# Shaping a helical minibinder against an outer membrane β-barrel

This site posed a mixed chemical problem: its strands, rich in alanine and glycine, offered few large side chains to grip, while aspartates and glutamates lay alongside them. The target was an outer membrane β-barrel protein from Gammaproteobacteria, and the binder was an 83-residue minibinder with three helices. All structures and outcomes here are computed predictions, plausible but untested by experiment.

Target sequence: MIKKVTALAILAASVTSLSANAETYHPGPYVGGSIGHTSVDWDVLDDLESEGASVDDNDVGYKLFAGYRINNFFAIEGFYADLGKATAAGSGLVGGNTAHASADVDASTFGLSALAIYPINDKVEVFGKVGFNAWDADANASLRIPANGINESASDSDDGTDPMYGVGAAYNIDNLSLRVEFERYELDDANVDMASAGISYKF

Starting binder: MRRRRRRRLRRFLEELDEYIDELRDEYPDEIDDDSARRFLRILFLMFYAVFEMSRDDPDEDISDAVAELMERLFERMRRRRAR

Backbone model:
């Protein structure tokens, strides 16, 4: 959905335009990106695994973010994240023929968070964040039985808005900031945890 | 909505064994052992999860689409095994 990326771009542009003339205190806009590891916690995947399916609920994800540092203690941050994919697969003999079943779900999200920042010293900060994420998830399932010429599939999608929250630490070098984060994104009855490392630039 | 989806899933899982038993009675050559039963449980759960994502009516635990898919599967398998 292009609308999610467009909304983030509008937010970033708005934050950037507000950053005039306050050069001596750390207020100002910033932009950044990160990559990391995602882990999906969803009851359906546990049920599939208990039935003998092979489940991979970990993946690589990335995040783009833009925000405004209000003062030493607070910031507002908008984000877009690709939360990766979870997959499940199983096989068996049905009527003497090998049958294959597979399913996958991938998710992306965007949203807004508020950060509370504790400066440990001139270079190191820790922070917590709370916010909301507007997520989109796409799921696919398929069945293949080659000997019978069977190839059936189904796909569908869901979306929603749920809380997100996290913690992190940043190391500041002039206008650059290196951050590590651990975030939980709620997606209806599932959670996605993301552990990431990233870089941001403050204007 | 998390609670409603979890309740529907649990109800589906409780009914699934009975549905598979009915299929086994009708298609005994296709569903001939516990390995086939376990595979069918996986298959139903995967397709149930996909169809549930867009389902608005909580009173329908198994869609006509899932049932139609399963009947097409067994009809094709029965015809291929006929001698």
């Amino acid at each position: 959905m292009i609308k999610k990326v467009t909304a983030l771009a509008i937010l970033a542009a708005s934050v950037t335009s507000l950053s005039a003339n306050a050069e001596t205190y750390h207020p100002g806009p910033y932009v950044g990106g990160s990559i990391g590891h995602t882990s999906v916690d969803w009851d359906v995947l546990d049920d599939l695994e208990s039935e003998g399916a092979s489940v991979d609920d970990n993946d690589v994800g990335y995040k783009l973010f833009a925000g405004y540092r209000i003062n030493n203690f607070f910031a507002i941050e908008g984000f877009y994240a690709d939360l990766g994919k979870a997959t499940a697969a199983g096989s068996g003999l049905v009527g003497g023929n090998t049958a294959h079943a597979s399913a996958d779900v991938d998710a992306s999200t965007f949203g807004l968070s508020a950060l509370a920042i504790y400066p440990i010293n001139d270079k190191v900060e820790v922070f917590g964040k709370v916010g909301f994420n507007a997520w989109d998830a796409d799921a696919n399932a398929s069945l293949r039985i080659p000997a019978n010429g069977i190839n059936e599939s189904a796909s569908d999608s869901d979306d929603g808005t749920d809380p997100m929250y996290g913690v992190g630490a940043a190391y500041n070098i002039d206008n650059l900031s290196l951050r590590v984060e651990f975030e939980r994104y709620e997606l209806d009855d599932a959670n996605v945890d993301m552990a990431s490392a990233g870089i941001s630039y403050k204007f | 909505m998390r609670r409603r989806r979890r309740r529907r899933l649990r109800r589906f899982l409780e009914e699934l064994d009975e549905y598979i038993d009915e299929l086994r009675d009708e298609y005994p050559d296709e569903i001939d052992d516990d390995s086939a039963r376990r595979f069918l449980r996986i298959l139903f759960l995967m397709f149930y999860a996909v169809f549930e994502m867009s389902r608005d009516d909580p009173d329908e635990d198994i869609s006509d689409a899932v049932a139609e898919l399963m009947e097409r599967l067994f009809e094709r398998m029965r015809r291929r095994r006929a001698r």

Each round made one or more swaps in the reference, the best design up to that point, and was compared with it.

## Round 1: S54Q

Binder Ser54, in helix 2, lay against target Asp156 and hydrogen-bonded to it. The swap to glutamine ranked worse. Gln54 still touched Asp156, but the hydrogen bond now involved backbone, suggesting that the shorter serine better suited the spacing.

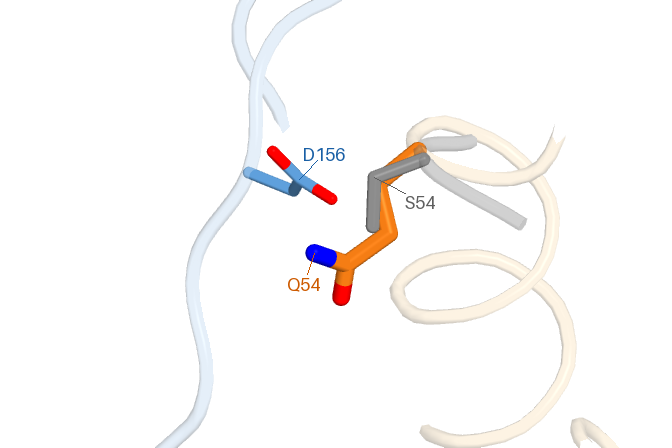
S54Q beside target Asp156, with the old side chain gray, the new one orange and the target blue. Only one of the repeated predictions is pictured each time, with dashes for its possible hydrogen bonds; the text counts only contacts that most of the models share.

## Round 2: S35I+I42H+L69H+M77T

In binder helix 2, Ser35 grazed target Leu93, and Ile42 rested on target Glu51 and Ala53. In helix 3, Leu69 brushed target Glu152, while Met77 nestled among target Val94, Ile145, Asn148 and Ile150. The combination ranked far worse. It yielded no reliable pose. Making two packing residues more polar may have hurt, but no swap could be singled out.

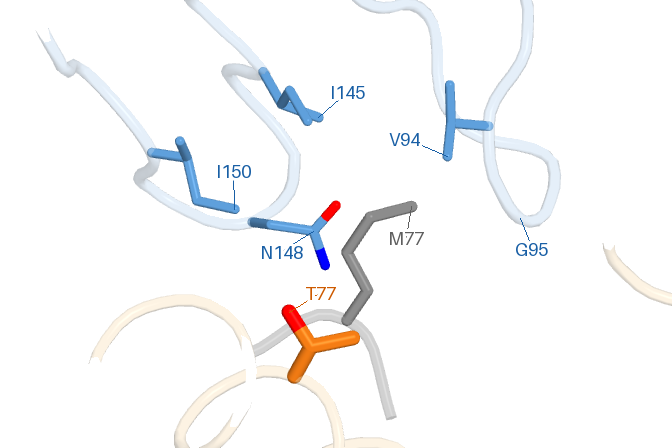
M77T, laid onto the earlier pose, near target Val94, Ile145, Asn148 and Ile150.

## Round 3: M77Y

Binder Met77, on that same largely hydrophobic patch, became tyrosine. The ranking was essentially unchanged, and methionine stayed. Tyr77 kept the same packing partners and added hydrogen bonds to target Asn97 and the Val94 backbone. The patch apparently had room for a ring, though lost packing and close like charges elsewhere may have offset any gain.

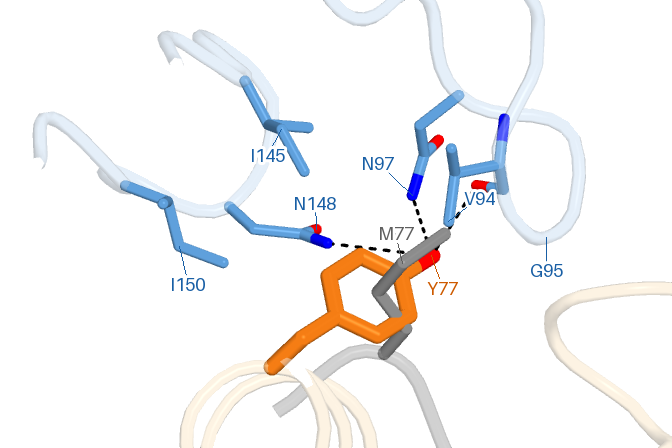
M77Y among target Val94, Asn97, Ile145 and Ile150.

## Round 4: L45W

Leu45, in binder helix 2, leaned on the target's helical Asp47 and Leu48. With tryptophan there, binding was predicted to be weaker. The variant could not be placed with confidence, so crowding by the larger ring was only a possible cause.

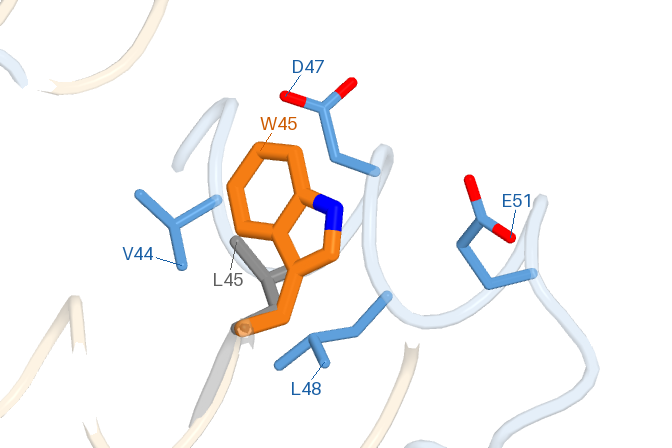
L45W near target Val44, Asp47, Leu48 and Glu51.

## Round 5: V50K

Binder Val50, also in helix 2, covered target strand residues Ala139, Asn140, Ala141, Ala154 and Ser155. Lysine ranked worse. No dependable pose emerged, but a long, charged side chain probably fitted this alanine-rich surface poorly.

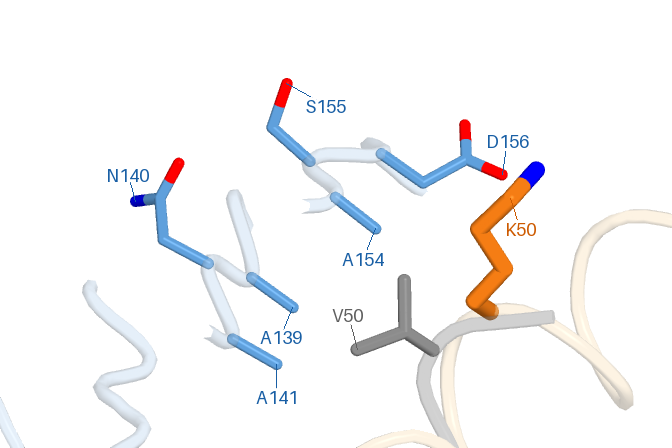
V50K over target Ala139, Ala141 and Ala154.

## Round 6: F51W+M53I+M77D+R81H

In binder helix 2, Phe51 skimmed target Ala154, and Met53 lay across target Ala137, Ala139, Ser157 and Asp158. In helix 3, Met77 occupied its hydrophobic patch and Arg81 just reached target Gly95. This set ranked below the reference. Its pose was uncertain. Aspartate on a nonpolar patch was one plausible cost, though not separable from the other swaps.

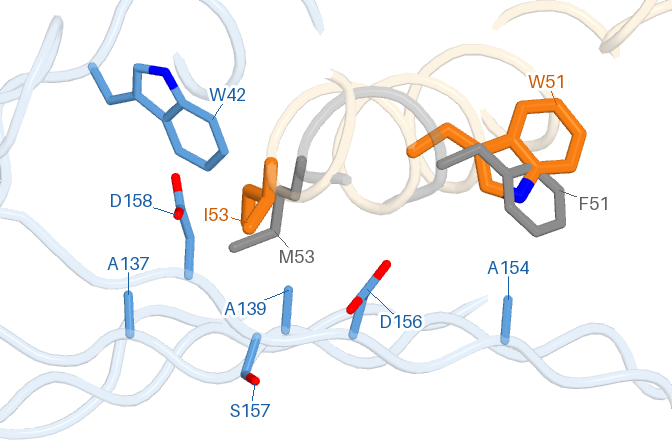
M53I and F51W near target Trp42, Ala137, Ala139, Ala154 and Asp158.

## Round 7: M1V+V50F+L69Y+L73W

The binder's terminal Met1 had no lasting contact, and its Val50 sat on the alanine-rich strands. In helix 3, Leu69 grazed target Glu152, and Leu73 met target Leu143 and Ile150. Predicted binding weakened. No trustworthy pose was obtained, although three new aromatic rings may have been too bulky to let the helices settle.

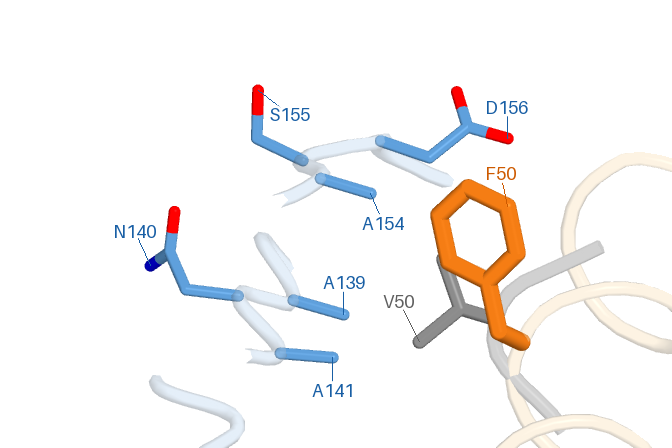
V50F over target Ala139, Ala141, Ala154 and Ser155.

## Round 8: R2M

Arg2, in the binder's opening loop, rested against target Asp188 and Asp189. Methionine ranked about the same and was not kept. It touched only Asp188, so a positive charge here seemed dispensable.

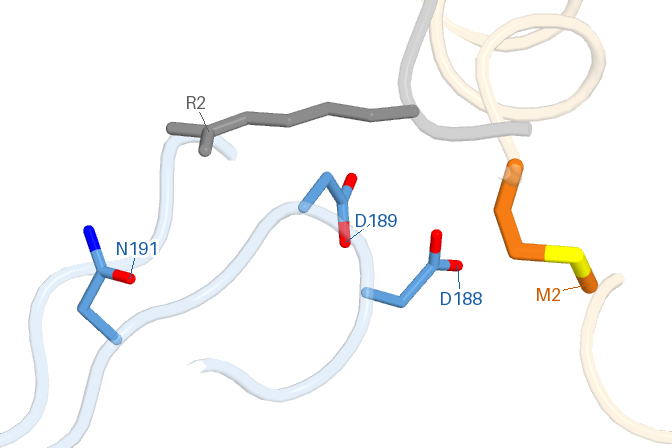
R2M beside target Asp188, Asp189 and Asn191.

## Round 9: A65R

Ala65, in binder helix 3, made no persistent contact with the target. The arginine variant was predicted to bind far more tightly and became the reference. Arg65 had no steady partner on the target either. Elsewhere, binder Arg6 gained packing and a hydrogen bond to the backbone of target Asp189, binder Leu13 reached target Asp47, and binder Leu73 left target Leu143. These shifts did not clearly explain so large a gain, which may have arisen indirectly through the binder's fold.

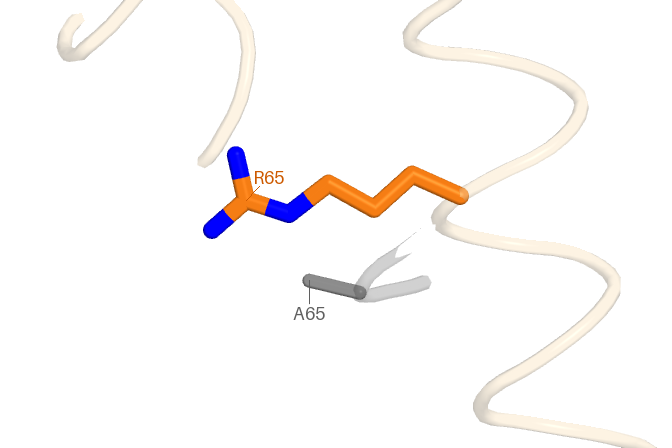
A65R, with the old binder laid onto the new pose and no target residue near enough to draw.

## Round 10: A36S

Binder Ala36, in helix 2, lightly touched target Leu93. Serine left the ranking about level and was not adopted. It hydrogen-bonded to the Leu93 backbone, perhaps gaining no more than it gave up in bonds to water.

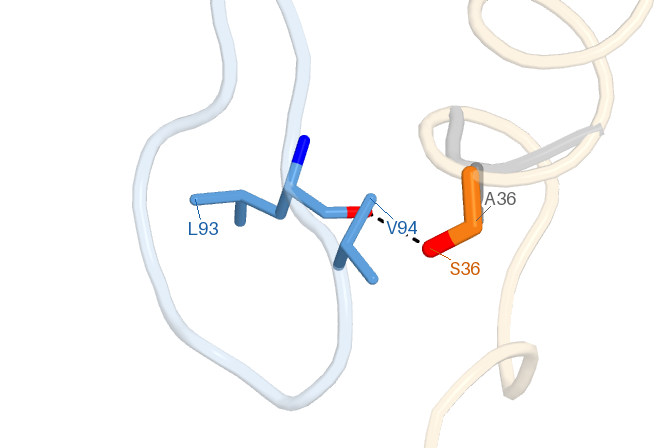
A36S beside target Leu93 and Val94.

## Round 11: L9Y

Leu9, in binder helix 1, sat against target Val44. Tyrosine ranked better and was carried forward. It kept that contact and added a hydrogen bond to target Asp47, while binder Ile42 and Ala49 gained contacts with target Leu48 and Trp42, respectively. A ring with a polar tip probably suited the adjoining nonpolar and acidic residues.

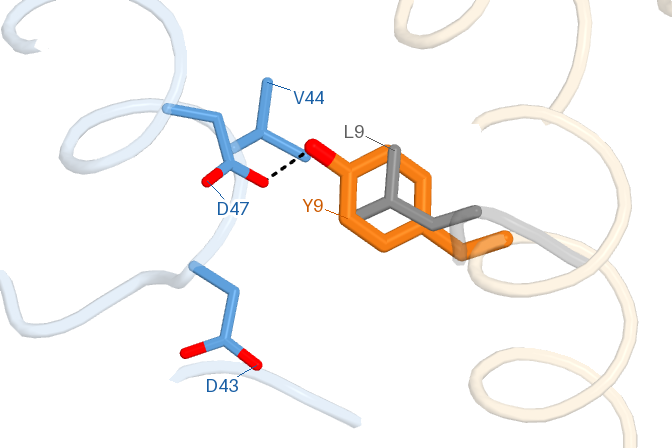
L9Y beside target Asp43, Val44 and Asp47.

## Round 12: R5E

Binder Arg5, in helix 1, formed salt bridges with target Asp158 and Asp188 and also touched Asp189. Reversing its charge weakened predicted binding. Glu5 lost the bridges and sat near Asp188, where repulsion likely added to the cost.

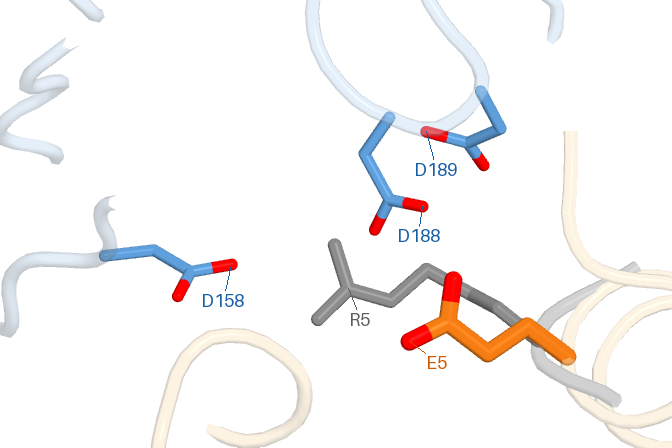
R5E near target Asp158, Asp188 and Asp189.

## Round 13: Y9W

Binder Tyr9 lay on target Val44 and hydrogen-bonded to Asp47. Tryptophan ranked about equally, so tyrosine remained. Trp9 preserved both interactions and also pressed against Asp47, suggesting that either aromatic hydrogen-bond donor could serve.

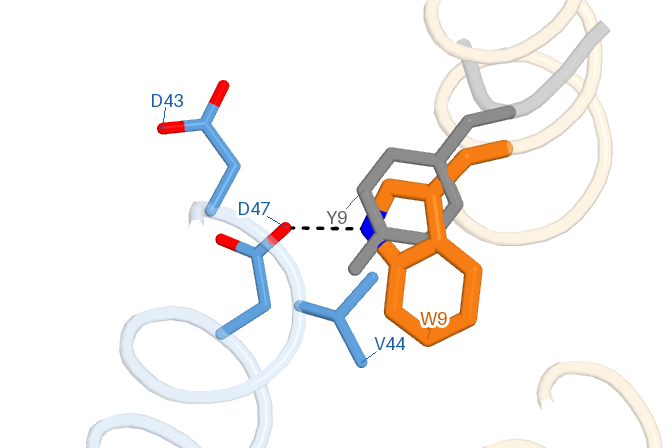
Y9W beside target Asp43, Val44 and Asp47.

## Round 14: R5E+R6D+F39L+M46S

In binder helix 1, Arg5 bridged to the target's aspartates, and Arg6 grazed target Asp189. In helix 2, Phe39 spread over target Gly90 to Gly92, Val94, Ala99 to Ala101 and Leu143. Binder Met46 covered target Leu48, Ala88, Ala89 and Ala101 to Ala103. The variant was predicted to bind far more weakly.

The pose shifted. Binder Glu5 faced the like charge of target Asp188, binder Asp6 held no contact, and Ser46 made only glancing ones. Binder Leu39 retained just target Ser91, Ala99 and Ala101. Reduced coverage of the strands probably compounded the charge reversal, although only R5E had been tried alone.

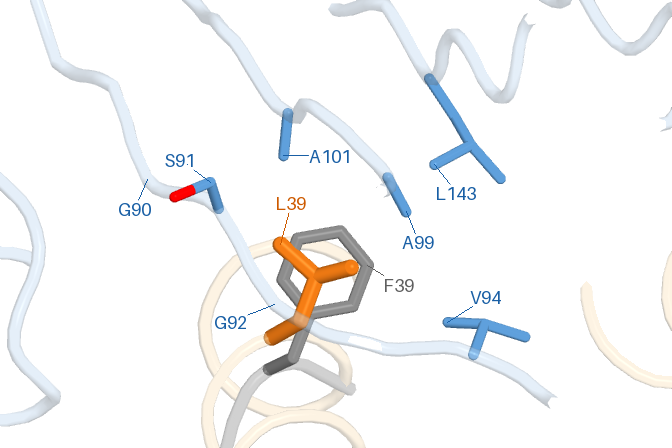
F39L over target Gly90, Ser91, Gly92, Ala99 and Ala101.

## Round 15: Y9V+R38E+V50L+L69Q

Binder Tyr9 engaged target Val44 and Asp47, and binder Val50 covered the alanine-rich strands. The binder's Arg38 (helix 2) and Leu69 brushed target Glu51 and Glu152, respectively. Together, the swaps ranked far worse. On the binder, Val9 lost the hydrogen bond and the packing, while Glu38 and Gln69 had no stable contacts. Leu50 gave up target Asn140 and Ala141 and picked up Asp156. Any of these changes could have contributed.

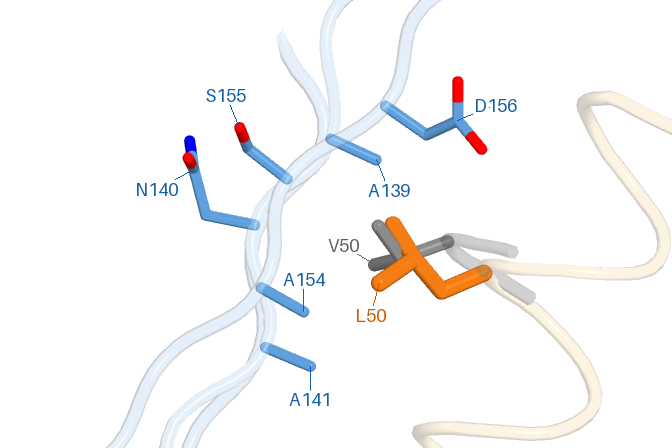
V50L over target Ala139, Ala141, Ala154 and Asp156.

## Round 16: R5K+S35D+L73I+R80A

Binder Arg5 paired with target Asp158 and Asp188, whereas binder Ser35 had no steady partner. In helix 3, Leu73 lay against target Glu152, and Arg80 touched target Asn148 and hydrogen-bonded to its backbone. This combination ranked better, and all four swaps entered the reference.

Binder Lys5 bridged to target Asp188 and Asp189, and binder Ile73 reached target Leu143 and Ile150 as well as Glu152. The new Asp35 skimmed target Gly92 and Leu93, while Ala80 lost contact. Fuller hydrophobic packing with continued charge pairing may explain the gain, but no swap was isolated.

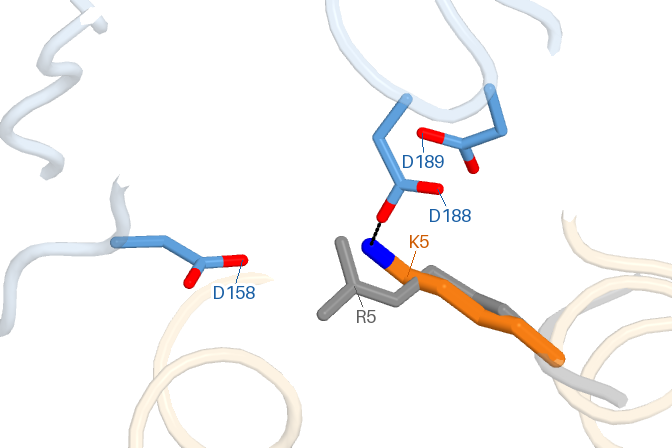
R5K near target Asp158, Asp188 and Asp189.

## Round 17: F47L

Phe47, in binder helix 2, spanned target Ala141, Ser142, Ser153 and Ala154. Leucine ranked far worse. It scarcely reached Ala141 and Ala154, and binder Leu43 and Val50 lost contact with target Ala101 and Ala141, respectively. The broad ring probably helped seat this stretch of helix on the strands.

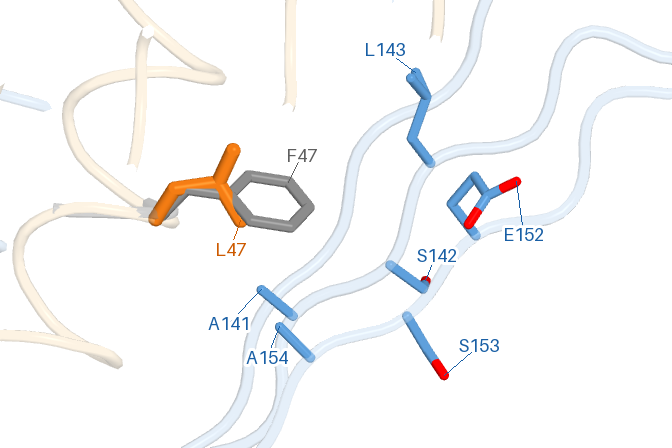
F47L over target Ala141, Ser142, Ser153 and Ala154.

## The resulting design: R5K+L9Y+S35D+A65R+L73I+R80A

The best design came from round 16. It ranked far better than the start, with a confidently modelled interface.

Final binder: MRRRKRRRYRRFLEELDEYIDELRDEYPDEIDDDDARRFLRILFLMFYAVFEMSRDDPDEDISDRVAELMERIFERMRRARAR

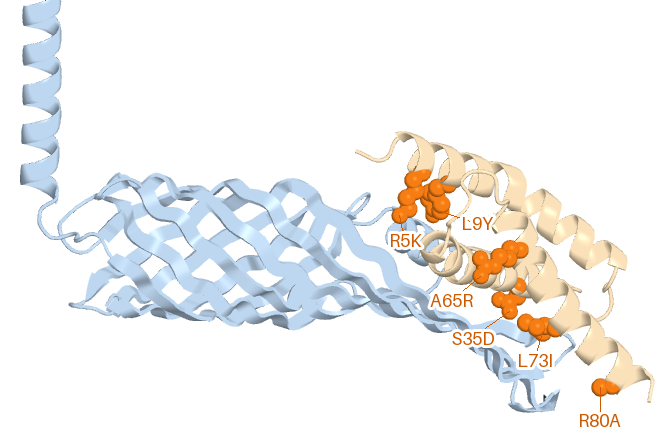
The final complex, with the target pale blue, the binder pale orange and the side chains that differ from the start as orange spheres.

## What this target wants from a binder

The predictions favored a hydrophobic helix 2 across the target's small strand residues, carried by binder Phe39, Met46, Phe47, Val50 and Met53. The case for an aromatic ring was clearest at position 47, while positions 39, 46 and 53 changed only in groups. Nearby, leucine was preferred to tryptophan at 45, and serine to glutamine at 54.

Toward the target's acidic residues, the predictions favored arginine or lysine at binder position 5 and an aromatic hydrogen-bond donor at 9. In helix 3, isoleucine at 73 and methionine or tyrosine at 77 suited the patch around target Ile150. Binder Arg65 was strongly favored without a steady contact of its own.

The changes to avoid were an acid at binder position 5, lysine at 50 and leucine at 47. Bulkier residues at 50 and small polar ones at 46 or 77 were also suspect, though they appeared only in combinations.